Edits to a minibinder against a DUF4258 domain-containing protein

The target is a DUF4258 domain-containing protein from Halobacteriovoraceae.

Target sequence: MRTSEHAINRFKKRIGVELSYEELTEVETLISKQECSELVKWEKGNDVSVYKVKWRELTFYAIYNTEAEKIISFKNLDEDIYIDAEKYFNEY

Starting minibinder: HLSSLSPGARRRAEAEIFNASLSMLSNILLDVSSDREFEREAERGFRRMARQIPPELLPALERARRINLDLF

A model of the two together, with the target as the first chain:
């Protein structure tokens, strides 16, 4: 499956808006240019990072593969994000 | 490796499982052509990991599976 199709499906499912491929590219560009986007979680040695992104009137998390430079998924701001492995296991 | 696990070594092993499964899922997602294929390849990947880790860490693998699949 193309990574872009998966990401668009997750945005629709979790955020409630259908993205075009062009709109997905806009969001990816915000991350690559570090505009209206903030890195909130990253583990050294891990391909996956999480960005908090503001795009149009929406704010959400983008799950980003840093090596491929592609968004692989999205999550709503209400959802917990656990990519800090030591913090995750230290909490319980 | 498996003869004894101090609390610190256990925490590090659990963190390694979490991070390894996260990277594995990201790489699988980049390669597959459908959500169905992603689910199949992810299941195969977790079965492989389960064969590779000590039985006492299998609950950590299951927690990592649940959390990381929900992330994606």
């Amino acid at each position: 499956m193309r990574t872009s199709e998966h990401a668009i499906n997750r945005f629709k499912k979790r955020i409630g808006v259908e993205l075009s491929y062009e709109e997905l590219t806009e969001v990816e560009t915000l991350i690559s240019k570090q505009e209206c986007s903030e890195l909130v979680k990253w583990e050294k040695g891990n391909d996956v990072s999480v960005y908090k992104v503001k795009w149009r009137e929406l704010t959400f998390y983008a799950i980003y593969n840093t090596e491929a430079e592609k968004i692989i998924s999205f999550k709503n701001l209400d959802e917990d994000i656990y990519i800090d492995a030591e913090k995750y296991f230290n909490e319980y | 490796h498996l003869s004894s696990l101090s609390p610190g070594a256990r925490r590090r092993a659990e963190a390694e499982i979490f991070n390894a499964s996260l990277s594995m899922l990201s790489n699988i997602l980049l390669d597959v052509s459908s959500d169905r294929e992603f689910e199949r390849e992810a299941e195969r990947g977790f079965r492989r990991m389960a064969r590779q880790i000590p039985p006492e860490l299998l609950p950590a693998l299951e927690r990592a599976r649940r959390i990381n699949l929900d992330l994606f």

All structures and outcomes here come from computational prediction, and none is measured.

Trial 1. F72Q replaces the binder's last residue, Phe72, which packs against target Ile72 and hydrogen-bonds through its backbone to target His6, Arg10 and Ser73. The variant underperforms in silico, and the starting design remains the incumbent. No reliable binding pose emerges, so new contacts cannot be assigned. A polar amide is probably a poor substitute for a nonpolar group seated against isoleucine.

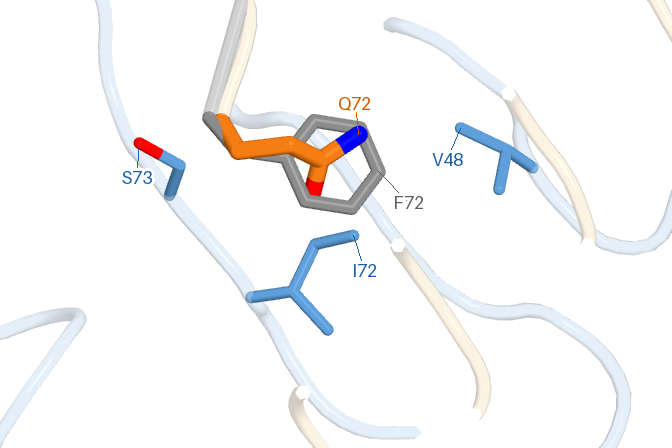
F72Q near target Val48, Ile72 and Ser73, with the old side chain gray, the new one orange and target residues blue. Throughout, dashed lines are the polar contacts of just the one model drawn; some don't hold up in repeat predictions, and the text doesn't count them.

Trial 2. L29N and D35N alter binder Leu29, which lies against target His6 and Ile72, and binder Asp35, which hydrogen-bonds to that histidine. The prediction is about level, and neither edit is kept. Both asparagines hydrogen-bond to target Arg2, while Asn29 adds backbone bonds to Arg2 and Thr3 and still meets Ile72. These polar contacts may simply offset those lost at His6.

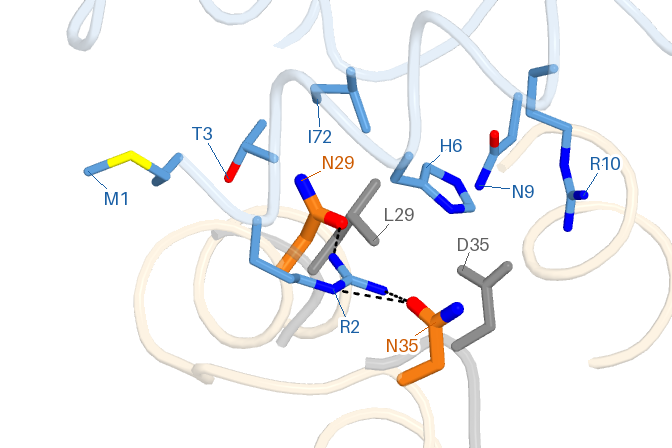
L29N and D35N with target Arg2, Thr3, His6 and Ile72.

Trial 3. L22R and L30A remove two leucines from the binder's first helix: Leu22 rests on target Val48 and Ile83, and Leu30 on target Thr3 and Ala68. The pair comes out behind in the prediction and is dropped. Arg22 forms a salt bridge with target Glu43 and lies against Asn46 and Phe89, while Ala30 has no lasting contact. The pose shifts, and binder Phe18 leaves target Tyr82 and Ile83. The salt bridge apparently cannot repay the lost nonpolar packing.

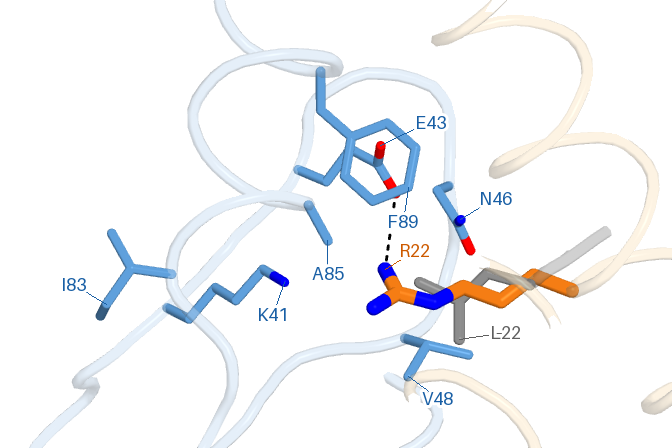
L22R with target Glu43, Asn46, Val48, Ile83 and Phe89.

Trial 4. L29A and D31V change binder Leu29, on target His6 and Ile72, and binder Asp31, which has no persistent target contact. The variant is expected to be a stronger binder and becomes the incumbent. Ala29 keeps both partners and gains a backbone hydrogen bond to target Ser4, while Val31 stays off the interface. Binder Leu30 trades target Thr3 for Lys70 and Ile72, and binder Phe38 reaches target His6. The smaller alanine may let the helix settle closer, although a contribution from Val31 cannot be excluded.

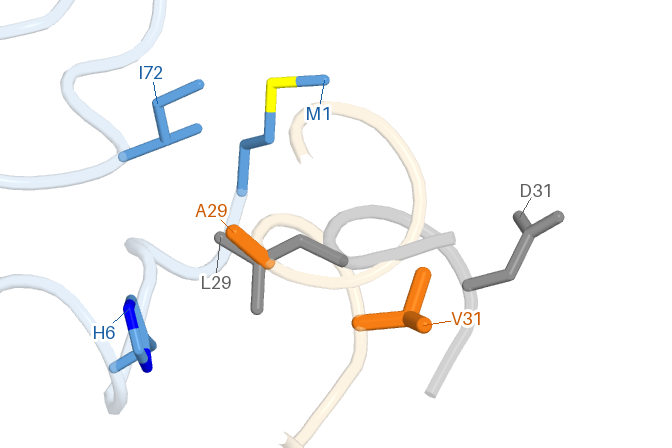
L29A and D31V with target Met1, His6 and Ile72.

Trial 5. L30I and R63D alter binder Leu30, now against target Ala68, Lys70 and Ile72, and binder Arg63, which lies on target Tyr88. The result is inferior by the score and is discarded. Ile30 touches only target Asn65 and Ala68, Asp63 makes no consistent contact, and binder Ala29 loses target Ser4 and His6. Isoleucine's branching near the backbone may disturb the helix's fit, and aspartate may be too short to reach the tyrosine.

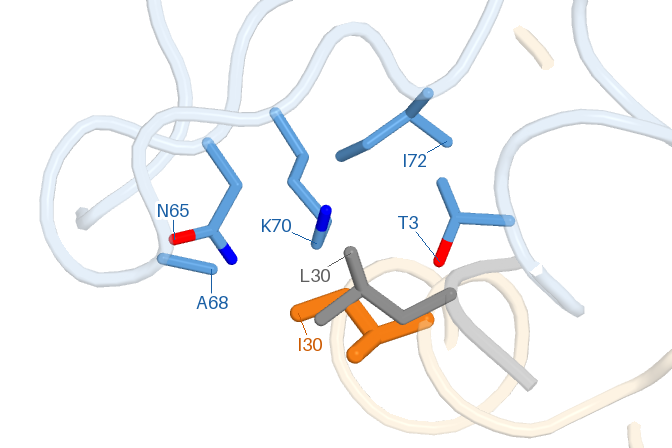
L30I with target Asn65, Ala68, Lys70 and Ile72.

Trial 6. I67F enlarges binder Ile67, which packs against target Tyr82 and Tyr88 from the third helix. The design performs about equally in silico, so Ile67 stays. Phenylalanine meets the same tyrosines, suggesting that this surface accepts either large nonpolar side chain without rewarding a ring.

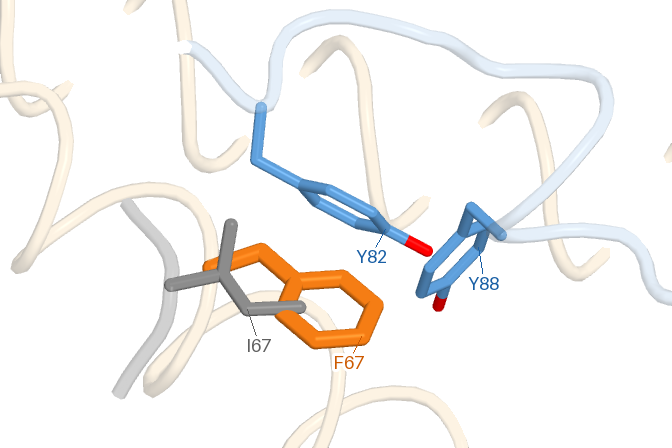
I67F with target Tyr82 and Tyr88.

Trial 7. D35N and L71E replace binder Asp35, now salt-bridged to target Arg10, and binder Leu71, which contacts target Ile63 and Ile83. The variant comes out far behind in the prediction and is not retained. Asn35 hydrogen-bonds to target His6 instead. Glu71 still touches Ile63 and hydrogen-bonds to target Arg14 and the Tyr82 backbone, but binder Asp70 loses its backbone bond to target Lys75. A carboxylate among isoleucines is the likelier cost, since D35N appears without evident harm in trial 2, though on a different incumbent.

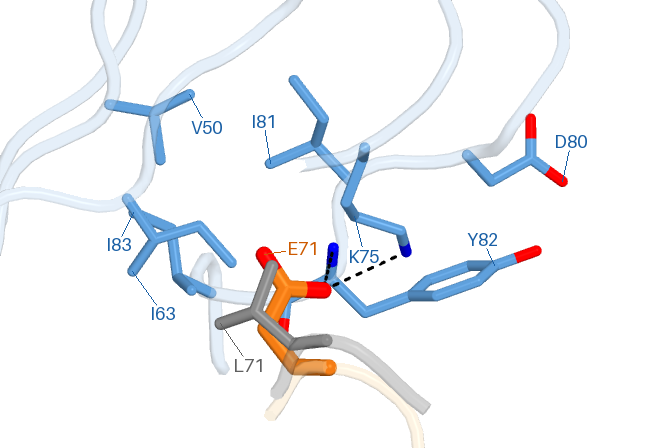
L71E with target Ile63, Lys75, Tyr82 and Ile83.

Trial 8. A64N and L71V change binder Ala64, which lacks a stable contact, and binder Leu71, on target Ile63 and Ile83. The score is essentially unchanged, and the incumbent stands. Asn64 hydrogen-bonds to and packs against target Tyr88. Val71 keeps Ile63 and makes a backbone bond to target Arg14, but misses Ile83. Either a smaller nonpolar residue is tolerated here or the asparagine compensates for it.

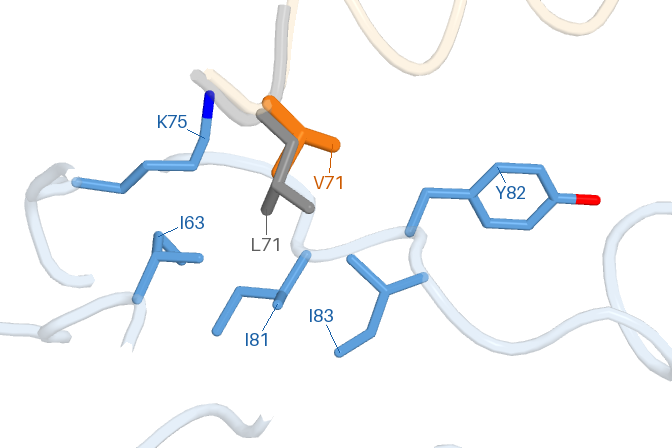
L71V with target Ile63, Ile81, Tyr82 and Ile83.

Trial 9. D70E and F72K both alter the binder's C-terminal end. Its Asp70 holds target Lys75 by a salt bridge and a backbone bond, and its Phe72 rests on target Val48 and Ile72 while bonding through its backbone to His6, Arg10 and Ser73. The variant is expected to be a much weaker binder and is set aside. It yields no dependable pose. Lysine would put positive charge in a nonpolar site near target arginines, a plausible cause given trial 1, but the longer Glu70 may also contribute.

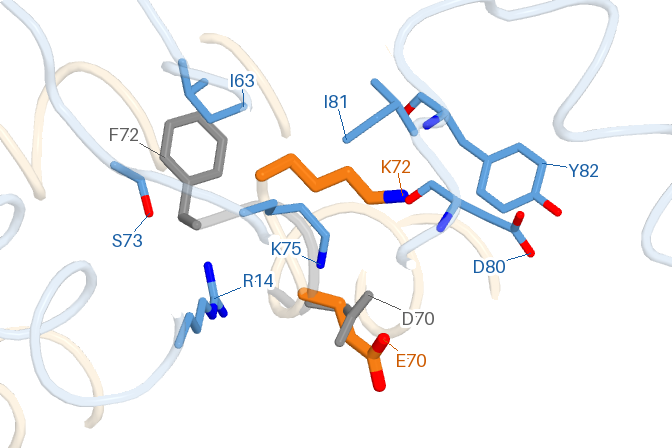
F72K and D70E laid onto the earlier design's pose, with target Arg14, Ile63, Ser73 and Lys75.

Trial 10. F18R and F72L replace two binder phenylalanines: Phe18, against target Ala85 and Tyr88, and Phe72, against target Val48 and Ile72. The variant outperforms the incumbent by a wide margin in silico and takes its place. Arg18 still touches Ala85 and adds a salt bridge to target Glu43. Leu72 preserves the terminal backbone bonds and packs against target Ile63 and Ile72. The new charge pair and a better aliphatic fit could both help, and the trial does not separate them.

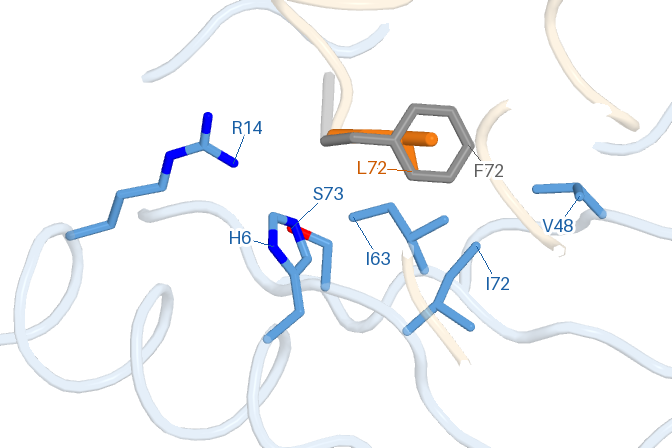
F72L with target His6, Val48, Ile63, Ile72 and Ser73.

Trial 11. R63E reverses the charge of binder Arg63, which by now only grazes target Tyr88 and Tyr92. This edit comes out ahead in the prediction and is carried forward. Glu63 lies against target Tyr88, Phe89 and Tyr92, while binder Ala60 gains packing on Phe89 and binder Asn19 on target Asn46. With no salt bridge formed, the benefit probably reflects fit against the rings. Glutamate is one methylene longer than the aspartate that makes no contact in trial 5.

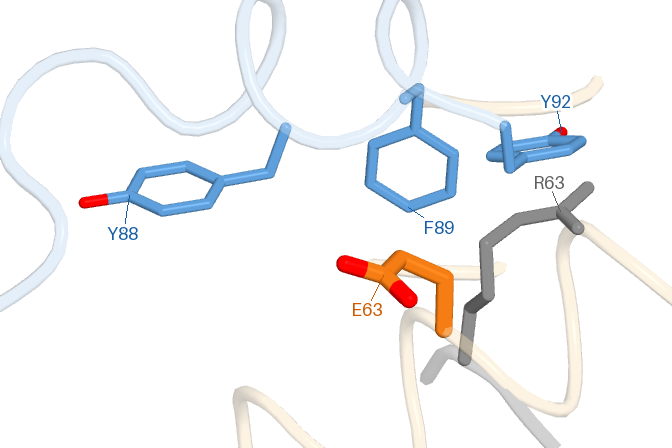
R63E with target Tyr88, Phe89 and Tyr92.

Trial 12. R10M changes binder Arg10, a first-helix residue with no regular target partner. The two designs are about even in the prediction, and the arginine stays. Methionine finds no partner either, which probably explains why removing the charge matters little.

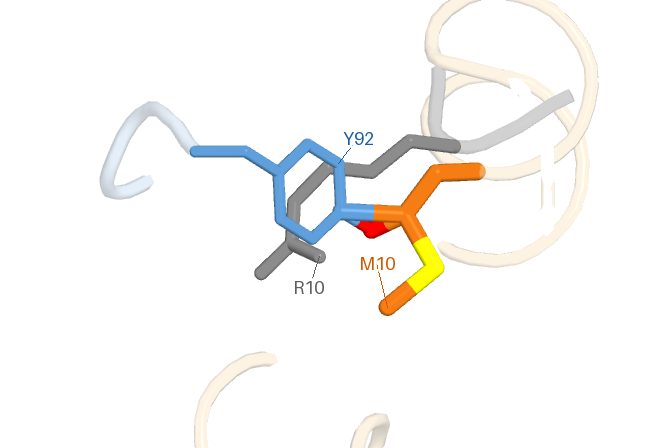
R10M with target Tyr92.

Trial 13. L30N and L72F alter binder Leu30, on target Ala68, Lys70 and Ile72, and binder Leu72, on target Ile63 and Ile72. The variant is far inferior by the score, and both leucines remain. Asn30 merely brushes target Arg2 and Thr3. Phe72 keeps the leucine's contacts and adds target Val48, but binder Arg18 loses target Glu43 and Ala85. The loss of nonpolar packing at position 30 is a likely cost, and the larger terminal ring may also displace the binder.

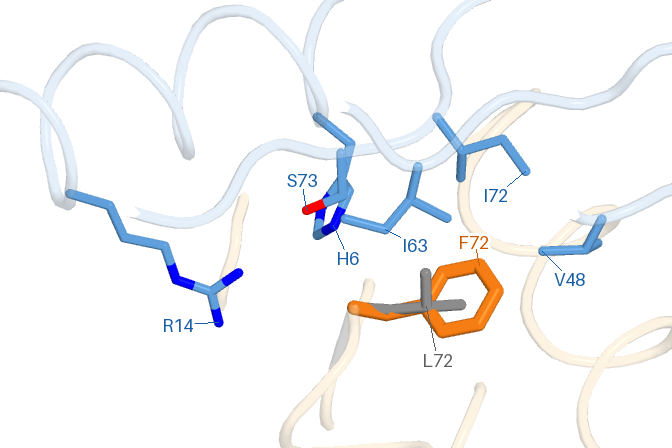
L72F with target Val48, Ile63, Ile72 and Ser73.

Trial 14. E14D and A64L change binder Glu14, which packs against target Phe89, and binder Ala64, which skims the same ring. The pair underperforms markedly in silico and is dropped. Asp14 still meets Phe89, and Leu64 makes only glancing contact with target Ala85. Binder Glu63 loses Phe89, and binder Asp70 loses a hydrogen bond to target Tyr82. Leucine may unsettle the third helix, but the edited residues' own contacts do not explain so large a decline.

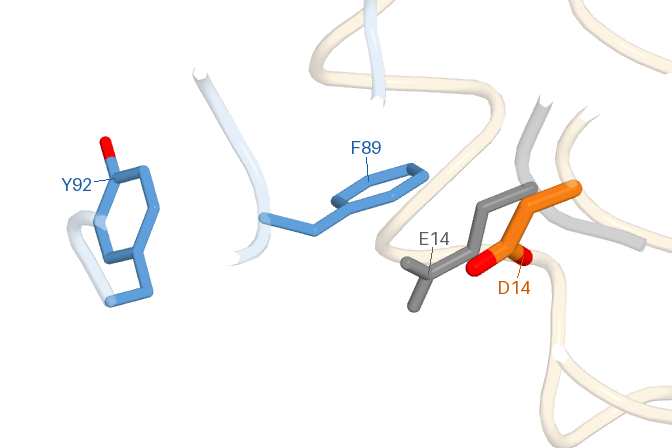
E14D with target Phe89 and Tyr92.

Trial 15. R18F and L71F replace binder Arg18, which pairs with target Glu43 and touches Ala85 and Phe89, and binder Leu71, which lies against target Ile63, Ile81 and Tyr82. The variant is expected to be a weaker binder, so the incumbent continues. Phe18 covers target Ile83, Ala85, Tyr88 and Phe89, and Phe71 reaches target Val50, Ile63, Ile81 and Ile83. The salt bridge disappears, however, and binder Ile67 and Asp70 lose contacts with target Tyr82. Broader nonpolar coverage seems not to make up for these losses.

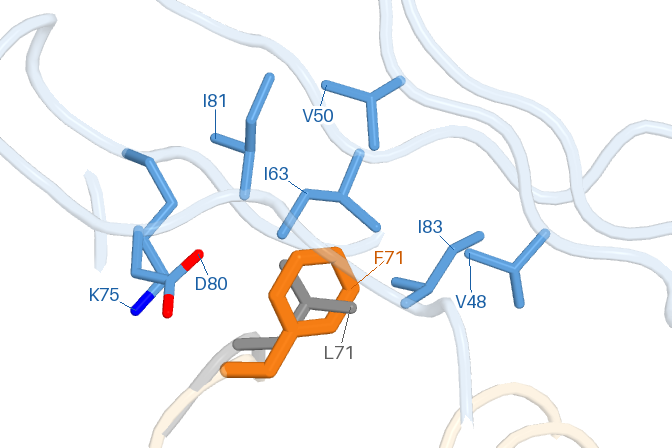
L71F with target Val50, Ile63, Ile81 and Ile83.

Trial 16. I67V and L72F shorten binder Ile67, on target Tyr82 and Tyr88, and enlarge binder Leu72, on target Ile63 and Ile72. The design comes out behind in the prediction and is not kept. Val67 retains only Tyr82. Phe72 adds target Val48 and a backbone bond to target Arg14, while binder Leu22 loses Val48. Valine may be too small to span the tyrosines, and the ring may compete with Leu22 for space.

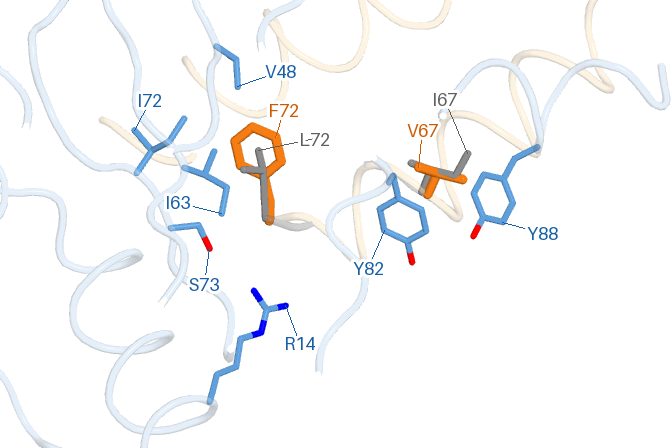
L72F and I67V with target Val48, Ile63, Ile72, Tyr82 and Tyr88.

Trial 17. E14Q removes the charge from binder Glu14, which rests on target Phe89. The edit makes no appreciable difference in silico, and the glutamate stays. Gln14 packs on the same ring, so this contact probably does not depend on charge.

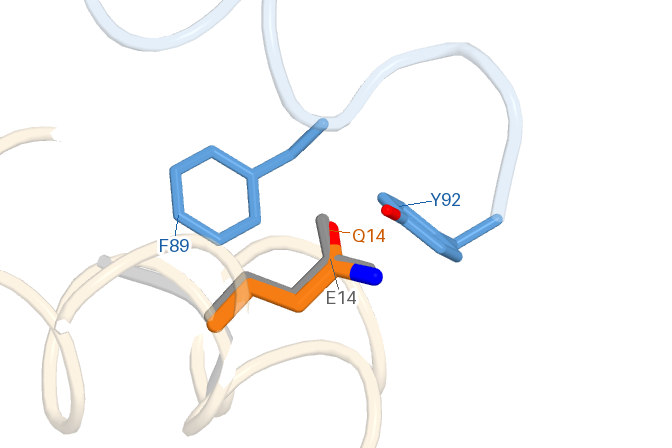
E14Q with target Phe89 and Tyr92.

Trial 18. N19R and L72F alter binder Asn19, which hydrogen-bonds to and packs against target Asn46, and binder Leu72, on target Ile63 and Ile72. The variant is much inferior by the score and is discarded. Arg19 scarcely reaches target Gly45 and Asn46, and Phe72 keeps Ile72 but loses Ile63. Binder Arg18 switches from target Glu43 to Asp84, and binder Leu22 leaves target Val48. Arginine may be too long to reproduce the asparagine's bond. Every return to Phe72 does worse, which points toward leucine, although each comes with a second edit.

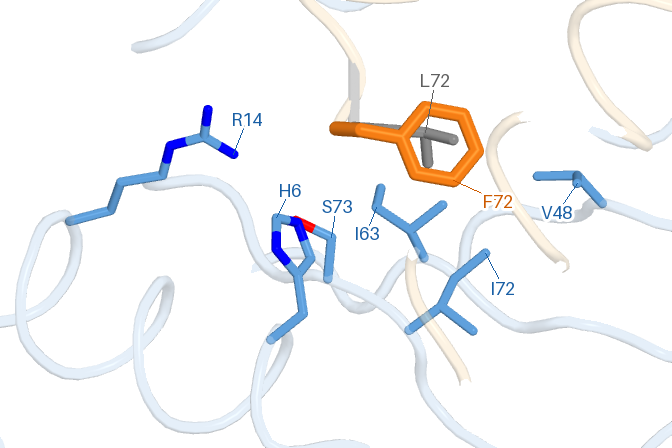
L72F with target Arg14, Val48, Ile63 and Ile72.

The best design is the incumbent from trial 11, carrying F18R, L29A, D31V, R63E and F72L. It has a confidently modelled interface and comes out far ahead of the starting design in the prediction.

Final minibinder: HLSSLSPGARRRAEAEIRNASLSMLSNIALVVSSDREFEREAERGFRRMARQIPPELLPALEEARRINLDLL

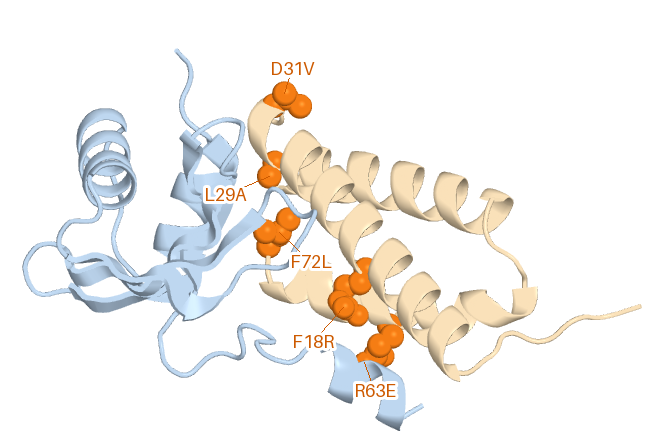
The final complex, with the target pale blue, the binder pale orange and side chains that differ from the start as orange spheres.

The predictions favor a binder whose C-terminal end puts aliphatic side chains, Leu71 and Leu72, against target Ile63, Ile72, Ile81 and Tyr82. The backbone there hydrogen-bonds to target His6, Arg10, Arg14 and Ser73, and binder Asp70 pairs with target Lys75. Along the first helix, they favor a small residue at position 29 beside target His6, and leucines at 22 and 30 against target Val48 and the Ala68, Lys70 and Ile72 patch. Polar partners complete this face: binder Arg18 for target Glu43, and binder Asn19 for target Asn46. The target's aromatic Tyr82, Tyr88, Phe89 and Tyr92 suit side chains long enough to lie across them, such as binder Glu63 and isoleucine or phenylalanine at 67. Binder position 10 accepts methionine, and position 14 accepts glutamine.

The clearest thing to avoid is a polar side chain at binder position 72. Evidence from paired edits also argues against charge at 22 or 71, replacing Leu30 or Asn19, shortening 63 or 67, and adding aromatic bulk to the last two positions.